Researcher: The target is an archaeal DUF424 domain-containing protein: MISIRIYQRGNDLLLGACDEKLLGKKFEDGKFQIDVRREFYDGERITPEALKKLLEDATIANLVGKDTIKCAIEAGFVDPECIIKIKGVPHAQMVRMLQ

The starting nanobody, numbered sequentially, is: QVQLQESGGGLVQAGGSLRLSCTTSGFISSILAISWFRQAPGEEREFVGAIELARSKTYYADSVKGRFTISRDNAKNTFYLQMNSLKTEDTAVYYCAALVLFPGYGPDPEFEYYWGQGTQVTVSS

In silico complex, binder last:
Amino acid sequence: MISIRIYQRGNDLLLGACDEKLLGKKFEDGKFQIDVRREFYDGERITPEALKKLLEDATIANLVGKDTIKCAIEAGFVDPECIIKIKGVPHAQMVRMLQ
Amino acid sequence: QVQLQESGGGLVQAGGSLRLSCTTSGFISSILAISWFRQAPGEEREFVGAIELARSKTYYADSVKGRFTISRDNAKNTFYLQMNSLKTEDTAVYYCAALVLFPGYGPDPEFEYYWGQGTQVTVSS
């Protein structure tokens, strides 16, 4: 299952999503870190299919974990070559910039 | 917590080329996009172009389309602005900026721009 929190800020729809099992964990590799803070990521539990639909509406998404990132790749929002991995944990952020 | 350093500015004749670099450090996994801006004396800062980090999609201001190209080297955490067919109107201080999302405490995540110190580009006729 995927944990998601949704933030509406004016015209921006922001998703904080991660693999549920990563909640509360921190990963460091030298200068780089991922802190899967519950305050940002701990929310509704959804399926990968539901996440793909929400990503279609999102203007910004912060995504952590193998299952969460696989959804974003399959939906065409993240290029696999642009993923950052820290201790084997994949992370990506997407934004849709305005013209 | 995100630092940017521009380099590659200088004096060039009209019609020439320059490549600017923007090297990022610190919490770079939080960067959503890298943008380039420029500012001529007495004018407001003007958008030049940007790249989305998650899929490398690029955007350009109309005044530079076809002349300027943004690219990246992920291994070096460095972004480039290749400027070709330079005009005297391109004379400005060029800045790179990182759009960063830090997960905040509670329901209000914060977006911040982090700016480099700028590099001067001067195009002589």

Modeller: All structures and outcomes here are computed, coming from a model's assessment of the interface rather than from laboratory measurements.

Researcher: How does S30D, in CDR1, compare with the starting baseline?

Modeller: It ranks about level, so Ser30 stays. Serine and aspartate both hydrogen-bond to target Gln93 through their backbone, which may be why the added charge matters little. Elsewhere, binder Tyr59 gains a hydrogen bond to the backbone of target Met97, while binder Pro103 loses one to target Arg37.

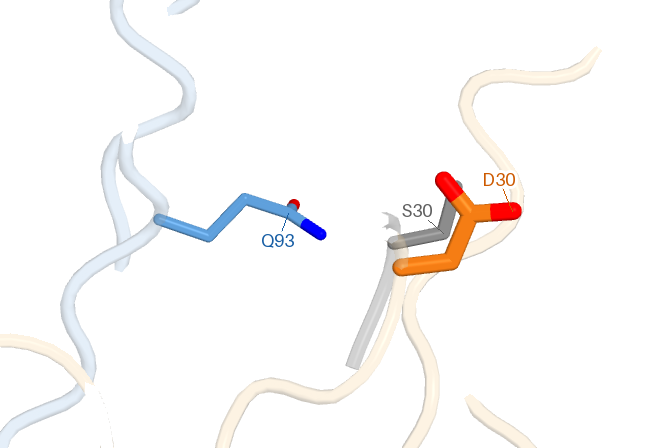
S30D beside target Gln93, with the old side chain in gray, the new one in orange and target residues in blue. Dashes in these pictures mark polar contacts in a single prediction; the text goes by what most predictions agree on, which may be fewer bonds.

Researcher: What about its neighbour, S29T?

Modeller: The ranking hardly moves, and the baseline stands. Ser29 only grazes target Ile84, His91 and Gln93. Threonine, with its extra methyl group, rests against target Phe32 and Ile84, but binder Gly104 loses its backbone hydrogen bond to target Arg37.

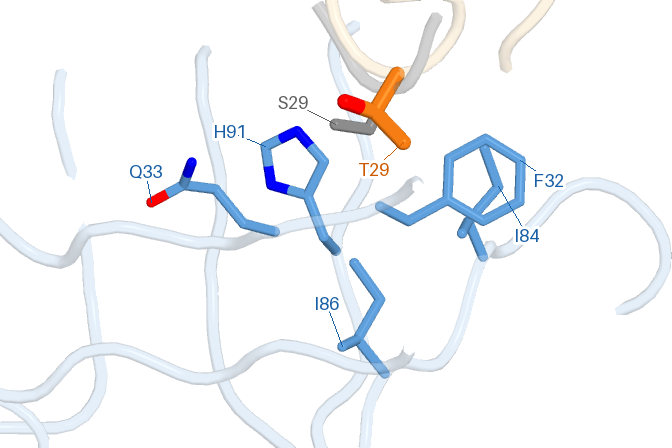
S29T with target Phe32, Ile84 and His91.

Researcher: And A54R, in CDR2?

Modeller: That candidate is far inferior by the score and is dropped. Ala54 lies against target Met94 and forms a backbone-to-backbone hydrogen bond with target Asp79. With arginine, the model cannot place the binder reliably. Such a close approach probably leaves no room for a long, charged side chain.

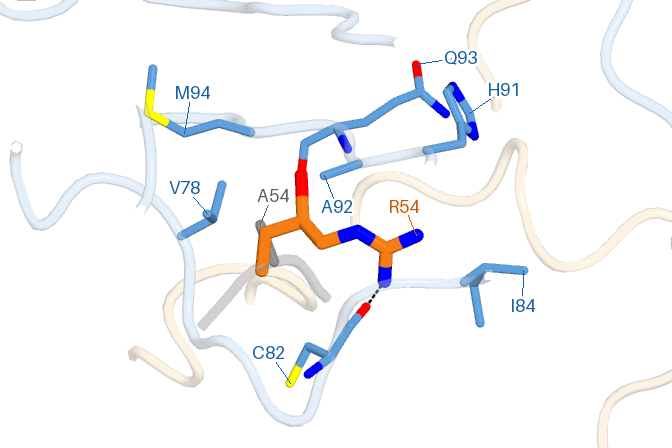
A54R with target Val78, Cys82 and Met94.

Researcher: What does F111L do in CDR3?

Modeller: The modelled interface improves, making this the baseline. Leucine keeps phenylalanine's contact with target Ile60, and binder Ala54 now also meets target Val78. The smaller hydrophobic side chain may let the binder settle more comfortably.

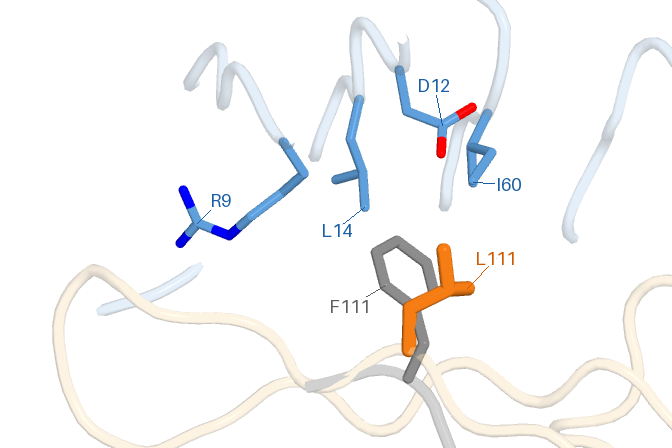
F111L with target Arg9, Asp12, Leu14 and Ile60.

Researcher: How does L101Y fare in the same loop?

Modeller: It ranks lower, so Leu101 stays. Leucine sits against target Leu14 and Gln93. Tyrosine contacts target Leu14 and Phe40 and bonds through its backbone to Gln93, but binder Pro109 loses its own contact with Leu14. The ring may crowd the loop.

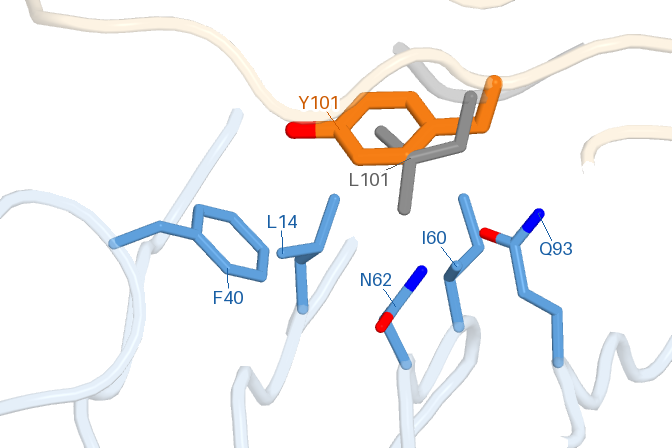
L101Y with target Leu14, Phe40 and Gln93.

Researcher: Back in CDR2, what about A54L?

Modeller: By the model, it is much less likely to bind, and alanine is kept. Ala54 fits against target Val78 and Met94 while bonding to the Asp79 backbone, whereas leucine yields no dependable arrangement. Since an uncharged replacement fares like arginine, size is the likelier problem.

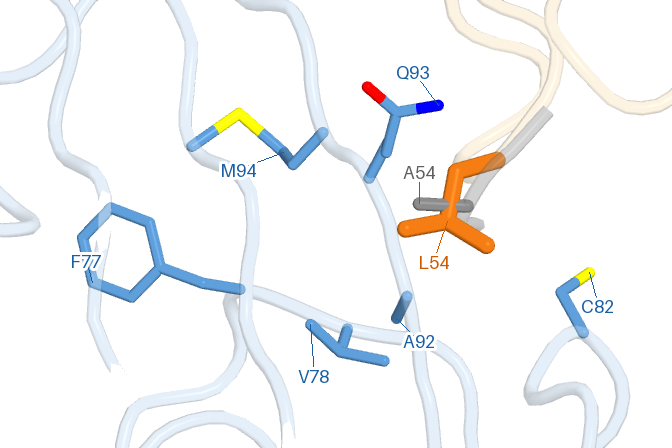
A54L with target Phe77, Val78 and Met94.

Researcher: What happens with Y105R+L111F, both in CDR3?

Modeller: The modelled interface deteriorates, and neither is kept. Binder position 105 only brushes target Arg37 as either residue. Phe111 retains the contact with target Ile60 and adds Leu14, yet it reverses the earlier favorable replacement. That could explain the decline, leaving arginine's own effect unknown.

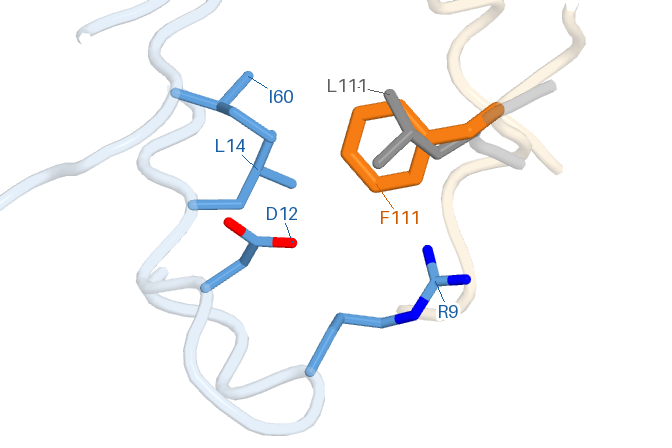
L111F with target Leu14 and Ile60.

Researcher: And P107S, also in CDR3?

Modeller: It is about equal by the score, so the baseline holds. Proline skims target Arg5, Tyr7 and Arg9, and serine skims just the first two. This position seems peripheral.

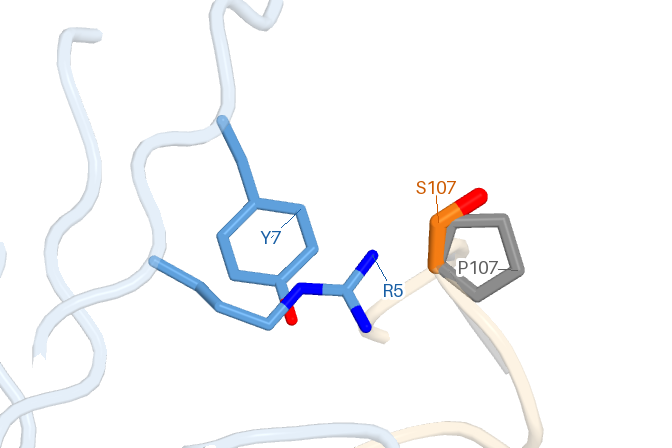
P107S with target Arg5 and Tyr7.

Researcher: What does E52K do in CDR2?

Modeller: It ranks far lower and is discarded. Glu52 lies along target Val95 and Met97 and hydrogen-bonds to the Met97 backbone. With lysine, no trustworthy complex emerges. A carboxylate can accept a bond from a backbone amide and lysine's charged amine cannot, which plausibly contributes.

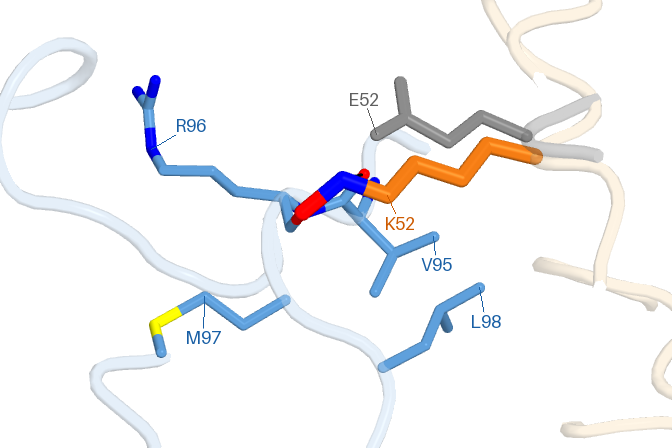
E52K with target Val95, Arg96 and Met97.

Researcher: How about L101V+G104Q in CDR3?

Modeller: The pair is inferior by the score and is set aside. Leu101 presses against target Leu14 and Gln93, which the shorter valine scarcely reaches. Gln104 makes a backbone hydrogen bond to target Arg37, where glycine has only a glancing contact. Lost packing is a reasonable suspect, though the two effects are not separated.

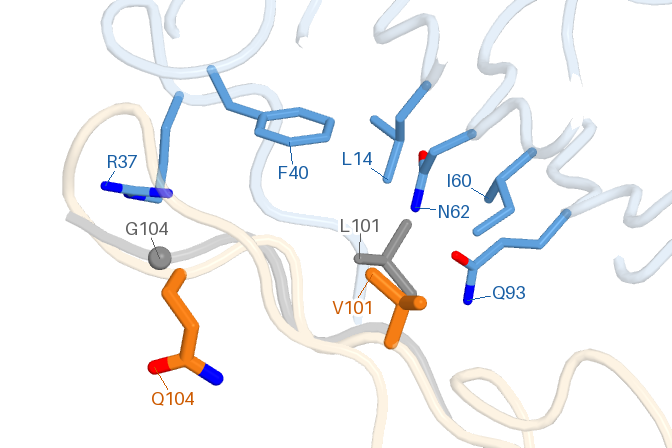
L101V+G104Q with target Leu14, Arg37, Ile60 and Gln93.

Researcher: And R55Y, in CDR2?

Modeller: The model rates it less likely to bind, so Arg55 remains. Arginine hydrogen-bonds to the backbone of target Gly76 and leans on Phe77. Tyrosine instead lies against target Gly76, Val78 and Asp79 without that bond, and binder Ala54 loses contact with Val78. The new packing apparently does not compensate.

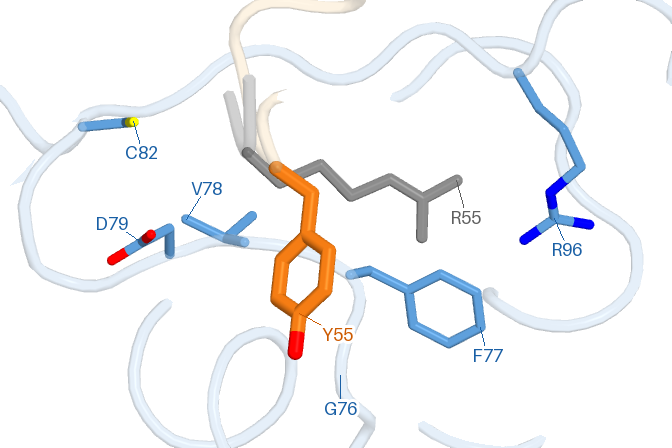
R55Y with target Gly76, Phe77, Val78 and Asp79.

Researcher: What comes of L99F in CDR3?

Modeller: This candidate ranks higher and becomes the baseline. Leu99 hardly reaches target Val95, whereas phenylalanine rests on target Ile60, and binder Leu111 gains contact with target Leu14. The larger ring probably fills space over this hydrophobic patch.

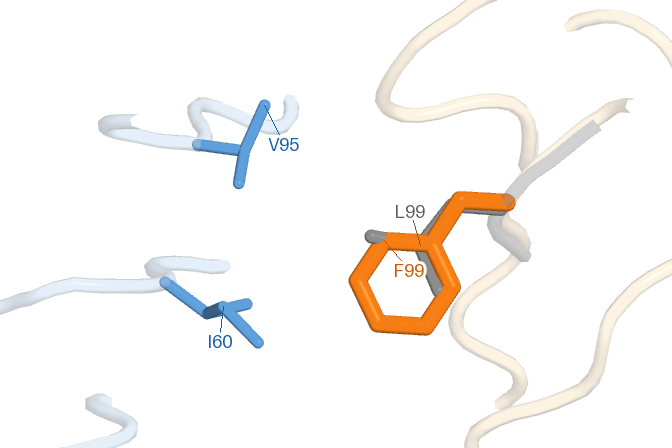
L99F with target Ile60 and Val95.

Researcher: What about S56I+L101T, spanning CDR2 and CDR3?

Modeller: The modelled interface deteriorates sharply, and both are dropped. In the baseline, Ser56 just grazes target Cys82, while Leu101 contacts target Leu14 and Gln93 and bonds to the latter through its backbone. The candidate has no reliable placement. A short, polar threonine may sacrifice packing, but isoleucine could also be responsible.

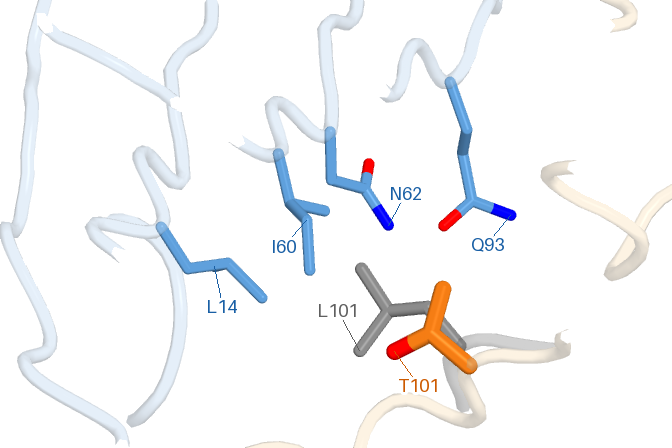
L101T with target Leu14, Ile60, Asn62 and Gln93.

Researcher: And S30T+L53Y, spanning CDR1 and CDR2?

Modeller: Together they are superior by the score, and both enter the baseline. Thr30 keeps serine's backbone bond to target Gln93. Leu53 brushes target Cys82, and tyrosine brushes Ile84 as well. These local contacts do not explain the gain, and neither replacement can be credited alone. Elsewhere, binder Arg55 meets target Val78 and framework Asn74 bonds to the backbone of target Glu81, while binder Leu111 leaves target Leu14.

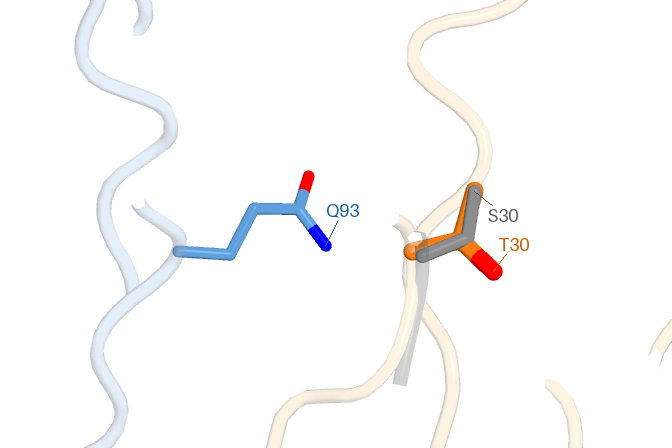
S30T with target Gln93.

Researcher: How does S29T fare on this baseline?

Modeller: Again the ranking is essentially unchanged, and Ser29 stays. Threonine turns light contacts with target Phe32 and Ile84 into closer packing, with no evident predicted benefit.

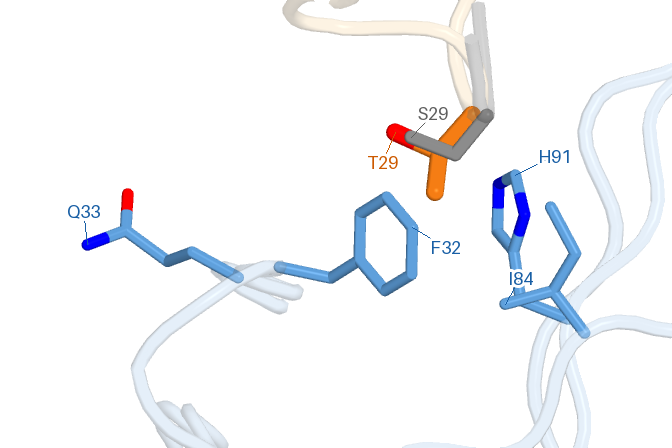
S29T with target Phe32, Gln33, Ile84 and His91.

Researcher: What about S29F+G104D, in CDR1 and CDR3?

Modeller: It roughly ties with the baseline and is not adopted. Phe29 lies against target Phe32 and His91, which serine only skims, and Asp104 preserves glycine's backbone bond to target Arg37. Meanwhile, binder Arg55 loses contact with target Val78, and binder Phe99 with target Ile60. Gains and losses may cancel.

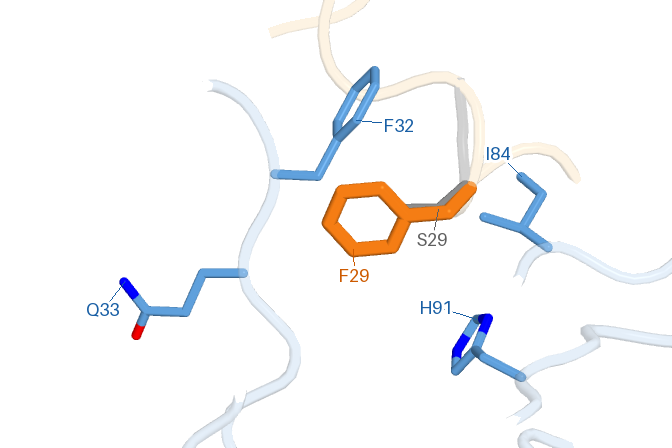
S29F with target Phe32, Ile84 and His91.

Researcher: Which design is best overall?

Modeller: The one carrying S30T+L53Y+L99F+F111L, which ranks far higher than the start and has a confidently predicted interface: QVQLQESGGGLVQAGGSLRLSCTTSGFISTILAISWFRQAPGEEREFVGAIEYARSKTYYADSVKGRFTISRDNAKNTFYLQMNSLKTEDTAVYYCAAFVLFPGYGPDPELEYYWGQGTQVTVSS

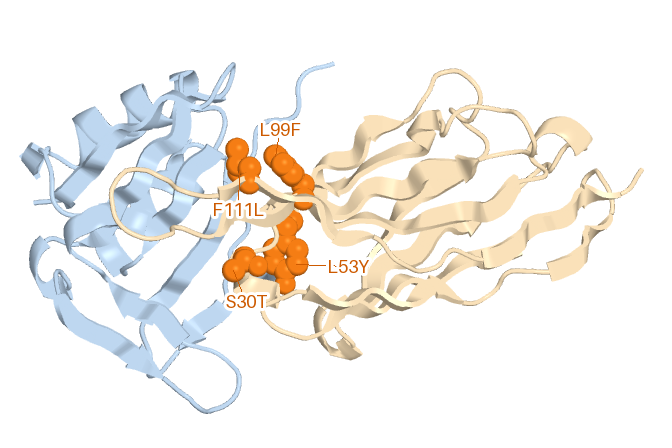
The whole final complex, with the target pale blue, the binder pale orange and side chains that differ from the start as orange spheres.

Researcher: What does this target want from a binder?

Modeller: The predictions favor well-fitted hydrophobic side chains over the target's strands. Binder Leu32, Phe99 and Leu111 cover target Ile60, while binder Leu101 and Pro109 cover target Leu14. The preferred size depends on position: phenylalanine over leucine at 99, leucine over phenylalanine at 111, and leucine over tyrosine at 101. Shorter residues at 101 also look unfavorable, though they appear only in paired replacements.

In CDR2, the predictions favor a small Ala54 beside target Val78, Asp79 and Met94, with Glu52 and Arg55 hydrogen-bonding to the target backbone at Met97 and Gly76 respectively. Binder positions 29, 30 and 107 tolerate the replacements tried. The changes to avoid, by the model, are tyrosine at 55 and, above all, lysine at 52 or bulk at 54.